User: The target is subunit F of ATP synthase from Tissierellales: MISFAISRNRDVLRGLRLSGIDGVFCKDKNDLKTNFLETKEKKNIGLIILTEPDFNEIEEEVTKVKIKNSLPLIVTIPGINGLEDKNFILKYIKDSIGLKI

The starting nanobody is: EVQLVESGGGLVQAGGSLRLFCAASGFIVQLFNLSWLRQAPGKRREWVALIFEFGITGYADSVKDRFTISRDNAKNTVSLQMNSLKPEDTAIYFCARGPGFGPGSDGDYAKYWGQGTQVTVSS

A model of the two together, with the target as the first chain:
Amino acid sequence: MISFAISRNRDVLRGLRLSGIDGVFCKDKNDLKTNFLETKEKKNIGLIILTEPDFNEIEEEVTKVKIKNSLPLIVTIPGINGLEDKNFILKYIKDSIGLKI
Amino acid sequence: EVQLVESGGGLVQAGGSLRLFCAASGFIVQLFNLSWLRQAPGKRREWVALIFEFGITGYADSVKDRFTISRDNAKNTVSLQMNSLKPEDTAIYFCARGPGFGPGSDGDYAKYWGQGTQVTVSS
Repeated sequence: MISFAISRNRDVLRGLRLSGIDGVFCKDKNDLKTNFLETKEKKNIGLIILTEPDFNEIEEEVTKVKIKNSLPLIVTIPGINGLEDKNFILKYIKDSIGLKI
Repeated sequence: EVQLVESGGGLVQAGGSLRLFCAASGFIVQLFNLSWLRQAPGKRREWVALIFEFGITGYADSVKDRFTISRDNAKNTVSLQMNSLKPEDTAIYFCARGPGFGPGSDGDYAKYWGQGTQVTVSS
């Protein structure tokens, strides 16, 4: 199973891709919602990564998935300045996955 | 409506302890990351502690091993146990919804946070 990022923030996506995490760029809220709804159905994706601002924008849709307590897991990360501390964010993601296993 | 209400602040002597509480309404605490931040007089707001949805905790270096963040899902609350308090811990403490983040975080990410509770540590 893989991790996948969905964001309106290109810098966040670029930083995650450099660390081996694939993702999709969203131009606006509607695109964000569409990509989330499609991605949550993909069997090979075990973790969806959202920035906190992107999560807040589609909170209702994301919360419906979180309530199910099943895959995919949703992890939120900071997005205000992108990935200024890439090592901290990657550690946070890895620690989150490790505890759910 | 999402609300976060902090309580438990007060005056304490250096070396003492306090426990802060954050009561949440309008959302299920268990499904979100929650953070404590603080703002000392004349200083920028800084991250103190974080509890991730999945149970991992994180602390600023200045409070590590002295402070403990915990969550009570039954009461829908988050708490911060503060031990071995120092005068430099004097600040208004805020509870916020969202990953509060380690080094470099200023808390701008947070959509929801409370009014704060004052902690004063006398020397």

Where does it sit?

Advisor: It covers the target's helical stretch from E52 to I67, the strand from L73 to T76, and the following loops and helices, including F88 and Y92. Every structure and binding effect here is a computer prediction, not a measurement. Numbering is sequential along each chain, with no antibody scheme. Each variant is compared with the parent, the best design so far.

User: What does N33L do?

Advisor: N33 in CDR1 only grazes target T76 and Y92. Leucine is expected to reduce affinity, and the variant has no reliable pose. The position may prefer a small polar side chain, though such faint contacts cannot establish that.

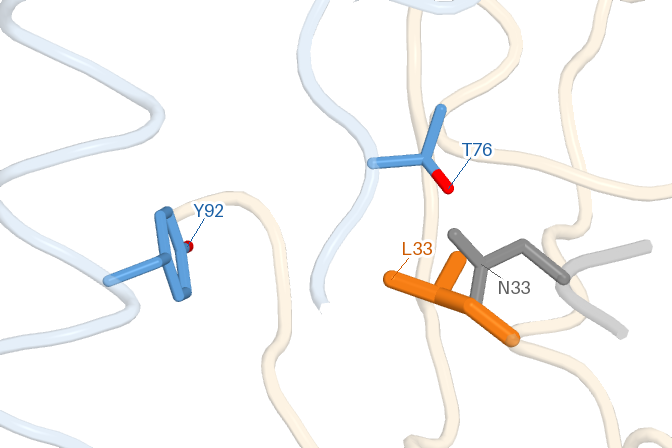
N33L near target T76 and Y92, with the old side chain gray, the new one orange and target residues blue. These views use one predicted model apiece and draw its polar contacts as dashes; the description keeps to bonds found in a majority of the models.

User: And Y109F?

Advisor: Y109 in CDR3 has no lasting contact with the target. Predicted affinity is about the same, so the parent stays. Phenylalanine makes no lasting contact either, suggesting that the hydroxyl contributes little.

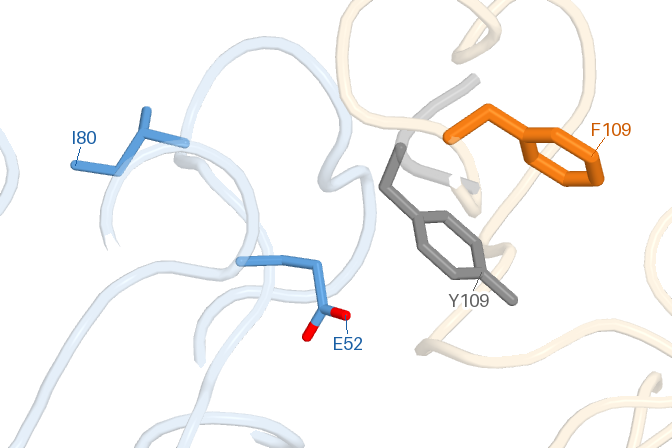
Y109F with target E52 and I80.

User: What about R97E+F101L?

Advisor: Both are in CDR3. R97 forms a salt bridge with target E59 and a hydrogen bond to N56, while F101 rests against target P78 and F88. The pair is expected to reduce affinity sharply, leaving no dependable pose. Glutamate probably repels E59, and leucine offers less packing surface than a ring, but their effects cannot be separated.

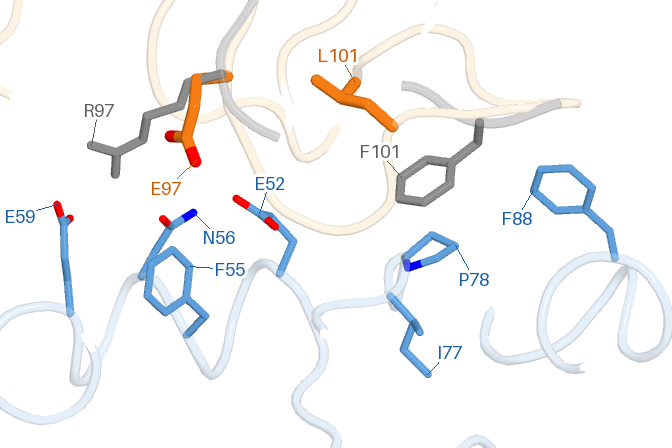
R97E+F101L laid onto the parent's pose, with target N56, E59, P78 and F88.

User: How does L31D+F54K fare?

Advisor: L31 in CDR1 lies against target K66, and F54 in CDR2 against target S96 and K100. A large reduction in affinity is expected, and the binder cannot be placed with confidence. Either charge could be costly where a nonpolar group used to pack. A neighboring lysine does not necessarily call for an acid, since much of its side chain is hydrocarbon.

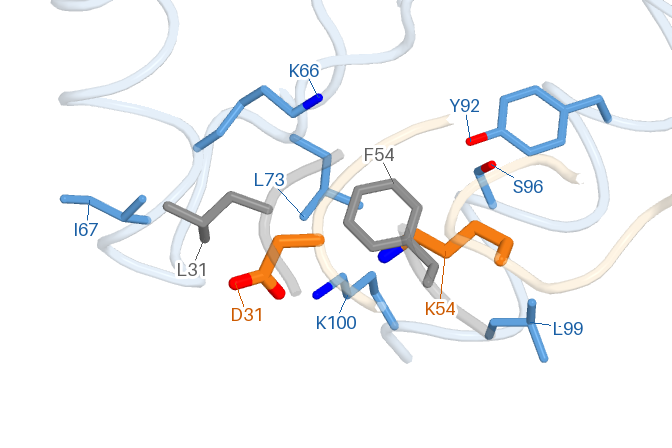
L31D+F54K with target K66, S96 and K100 among the surrounding residues.

User: What happens with R97Y?

Advisor: This replaces only the arginine that engages target N56 and E59. It is expected to reduce affinity greatly, and no convincing pose emerges. Tyrosine can hydrogen-bond but cannot form a salt bridge, so arginine's charge and reach probably matter.

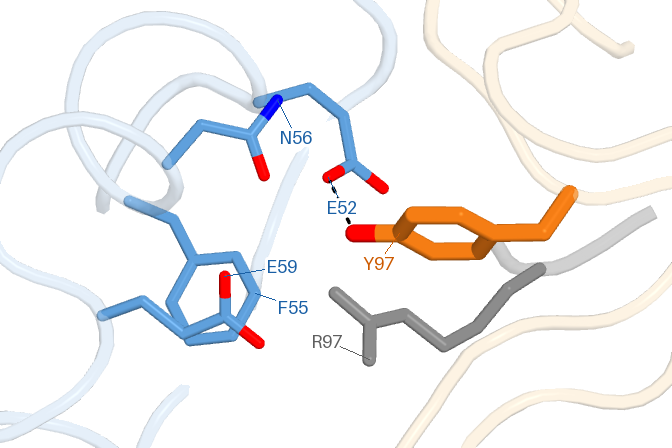
R97Y with target E52, F55, N56 and E59.

User: And P103S+D108S?

Advisor: In CDR3, P103 has no persistent target contact and D108 just brushes target I80. Affinity is expected to stay about level, and neither change is kept. S103 grazes target D85, S108 has no stable partner, and binder F54 picks up target L73. Both positions appear peripheral in this pose.

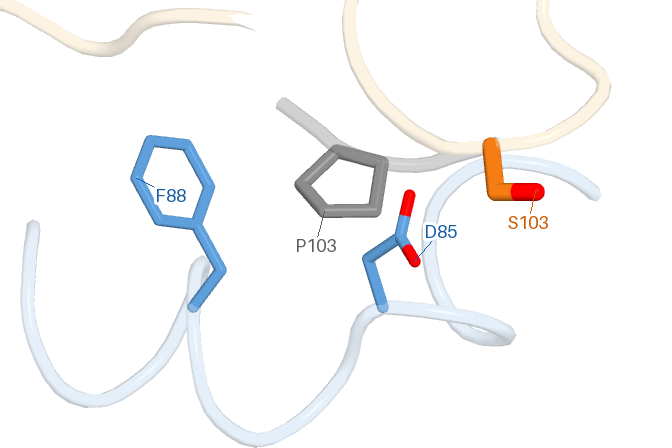
P103S with target D85 and F88.

User: What does G98V do?

Advisor: G98 in CDR3 lightly touches target E52. Valine is expected to reduce affinity severely, with no trustworthy pose. A branched side chain may not fit, or the loop may need a backbone shape that favors glycine.

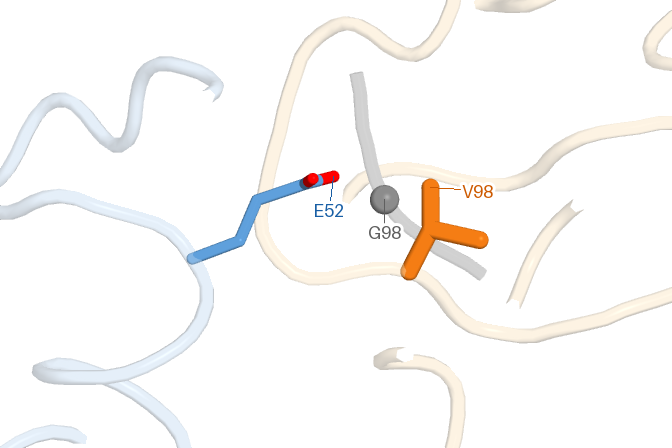
G98V beside target E52.

User: How about F54Y?

Advisor: Binder F54 leans on target S96 and K100. Adding a hydroxyl leaves predicted affinity essentially unchanged, so phenylalanine stays. Tyrosine meets target L73 and hydrogen-bonds to the I74 backbone, while binder L31 gains target I67. The new contacts may simply compensate for the old ones.

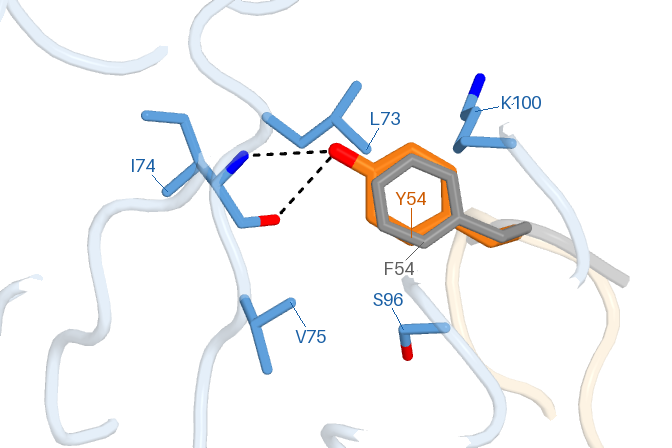
F54Y with target L73, I74, V75, S96 and K100.

User: And N33H+D108E?

Advisor: Binder N33 skims target T76 and Y92, and binder D108 skims target I80. Together the changes are expected to reduce affinity. H33 only brushes target T76, and E108 target N81. Elsewhere, binder F32 loses its packing with target E59, and binder R97 its hydrogen bond to target N56. The larger side chains may nudge the loops out of place, though neither can be singled out.

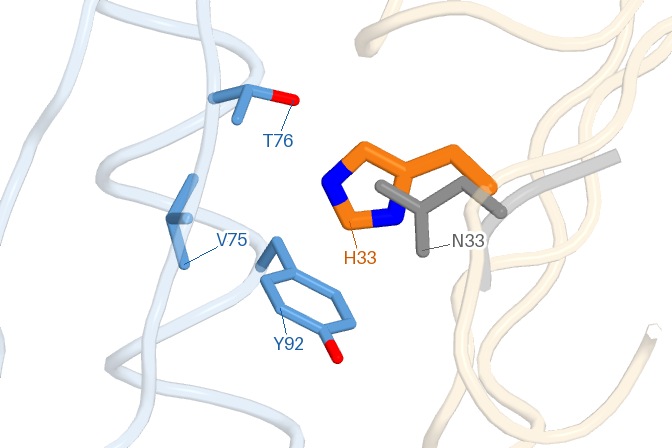
N33H with target V75, T76 and Y92.

User: What does E53I+Y109Q do?

Advisor: E53 in CDR2 forms a salt bridge with target K66, while binder Y109 has no lasting contact. The pair is expected to reduce affinity heavily, leaving no reliable pose. The lost salt bridge is a plausible cause, but removing the ring at 109 could also unsettle CDR3.

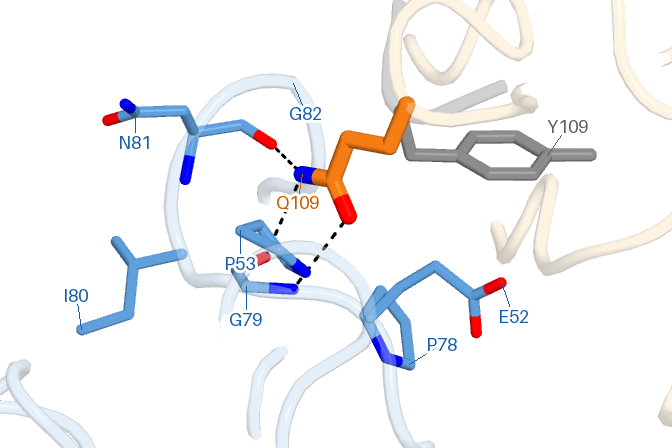
Y109Q with target E52, P53 and P78 through G82.

User: What about G58H?

Advisor: G58 in CDR2 has no regular contact with the target. Histidine is expected to enhance affinity, and this variant becomes the parent. H58 has no regular contact either, but the pose shifts: binder F52 gains target D95 and S96, and binder F54 gains target I97. The benefit seems indirect, perhaps because replacing a flexible glycine alters how CDR2 sits.

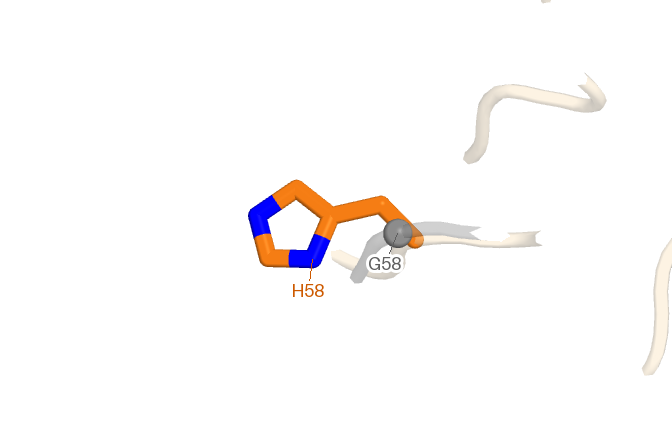
G58H, with no target residue close enough to be drawn.

User: How does N33A+G104H fare?

Advisor: Binder N33 now grazes target T76, Y92 and S96, and G104 in CDR3 grazes target G79, I80 and N81. Reduced affinity is expected. Neither new residue holds a contact, the pose moves, and binder K111 loses target N56. Removing the amide or restricting the loop could each contribute.

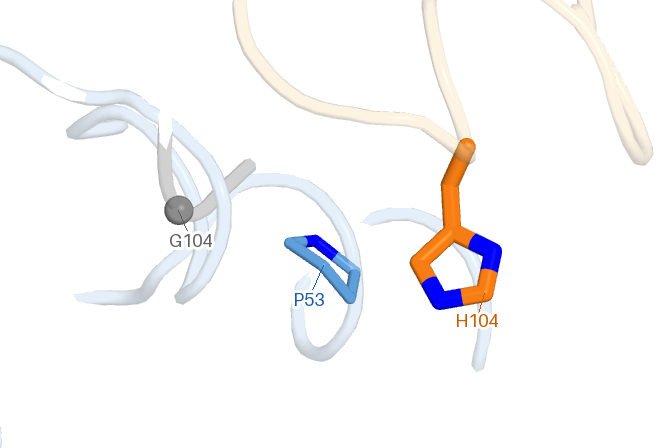
G104H near target P53, with the parent laid onto the new pose.

User: And L31I?

Advisor: Binder L31 rests against target K66. No appreciable change in affinity is predicted, so leucine stays. Isoleucine keeps K66 and adds target T63, suggesting that either nonpolar shape fits.

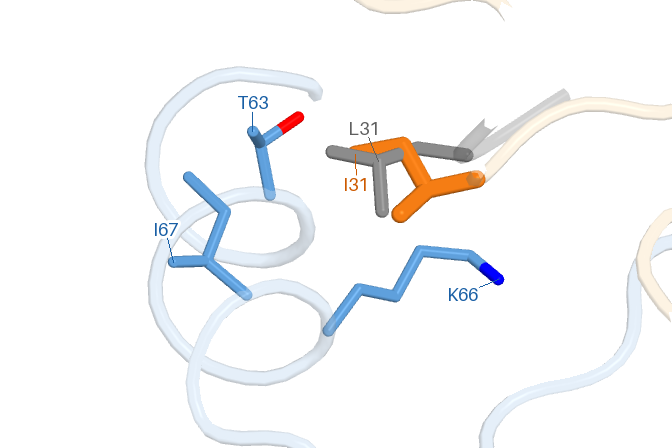
L31I with target T63, K66 and I67.

User: What does F52H do?

Advisor: F52 in CDR2 lies against target Y92, D95 and S96. Histidine is expected to reduce affinity greatly. It still touches Y92 and hydrogen-bonds to it, but the other two contacts go. The binder settles differently, and its F54 and I56 lose target I97 and G98, respectively. A hydrogen bond apparently cannot replace the larger nonpolar ring.

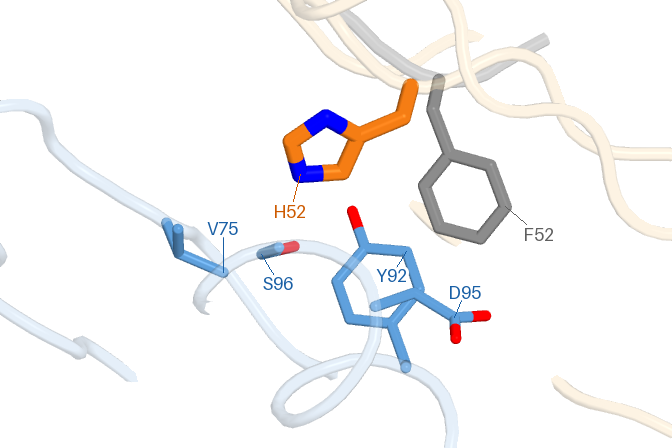
F52H with target V75, Y92, D95 and S96.

User: What about P99A?

Advisor: P99 in CDR3 sits against target E52 and P78. Alanine is expected to enhance affinity and is carried forward. It keeps P78 and donates a backbone hydrogen bond to E52, which proline cannot do. As the pose adjusts, binder N33 hydrogen-bonds to target E52 and the T76 backbone. Binder F52 trades target D95 and S96 for F88, and binder F54 loses target I97. The new polar network probably outweighs those losses.

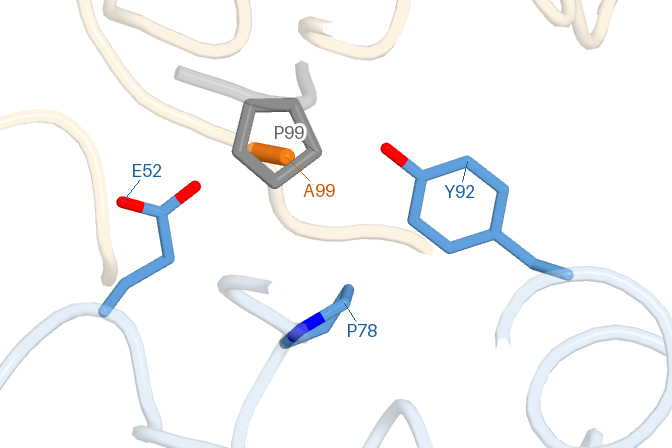
P99A with target E52, P78 and Y92.

User: And L31R?

Advisor: Binder L31 still leans on target K66. With arginine, affinity is expected to fall. Its backbone hydrogen-bonds to K66, but the packing is gone, and binder F32 loses target E59. A positive charge beside lysine may be unfavorable.

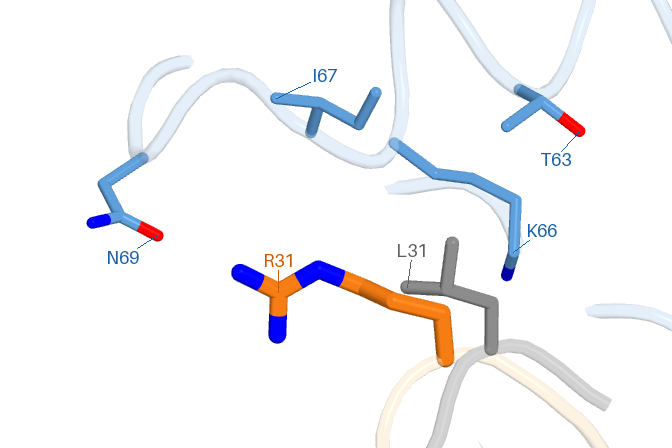
L31R with target T63, K66, I67 and N69.

User: How does Q30R+F32Y fare?

Advisor: In CDR1, Q30 has no stable contact, while F32 lies against target F55 and E59. The pair is expected to enhance affinity and joins the parent. R30 hydrogen-bonds to target N69, and Y32 keeps its packing while hydrogen-bonding to target E59. Binder L31 adds a backbone hydrogen bond to target K66, and binder F101 and D108 gain target I89 and E52, respectively. Adding polar contacts without sacrificing packing probably helps, but neither change can take sole credit.

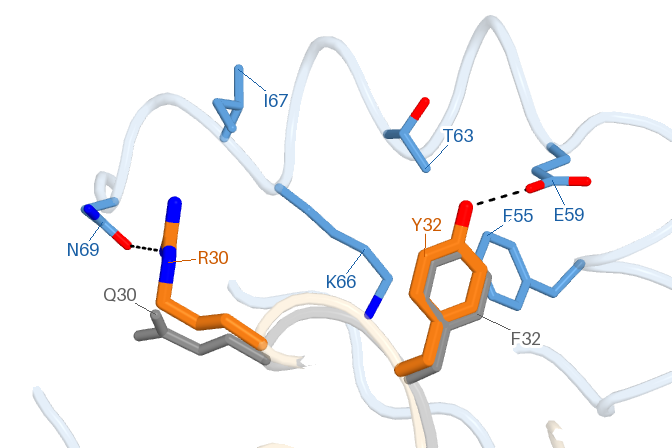
Q30R+F32Y with target F55, E59, K66 and N69 among the surrounding residues.

User: Which design is best overall?

Advisor: Q30R+F32Y+G58H+P99A is expected to enhance affinity greatly over the start, and its modelled interface is confident. Its sequence is: EVQLVESGGGLVQAGGSLRLFCAASGFIVRLYNLSWLRQAPGKRREWVALIFEFGITHYADSVKDRFTISRDNAKNTVSLQMNSLKPEDTAIYFCARGAGFGPGSDGDYAKYWGQGTQVTVSS

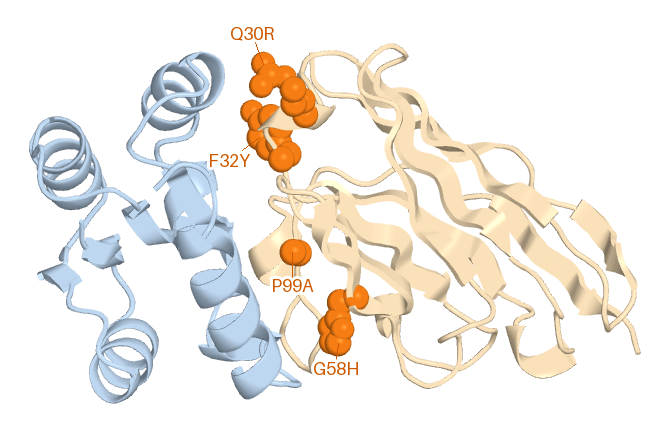
The final complex, with the target pale blue, the binder pale orange and side chains that differ from the start as orange spheres.

User: What does this target want from a binder?

Advisor: The predictions favor nonpolar packing flanked by matched charges. Binder F52, I56 and F101 cover the target patch around F88 and Y92, while binder R97 and E53 pair with target E59 and K66. Binder position 31 suits leucine or isoleucine, and 54 phenylalanine or tyrosine.

Near target E52, they favor compact binder residues: asparagine at 33, glycine at 98 and alanine, with its free backbone NH, at 99. Binder H58 is also favored, as are R30 and Y32 together. They disfavor arginine at binder position 31, histidine at 52, bulk at 98, replacing N33, and variants that break either salt bridge.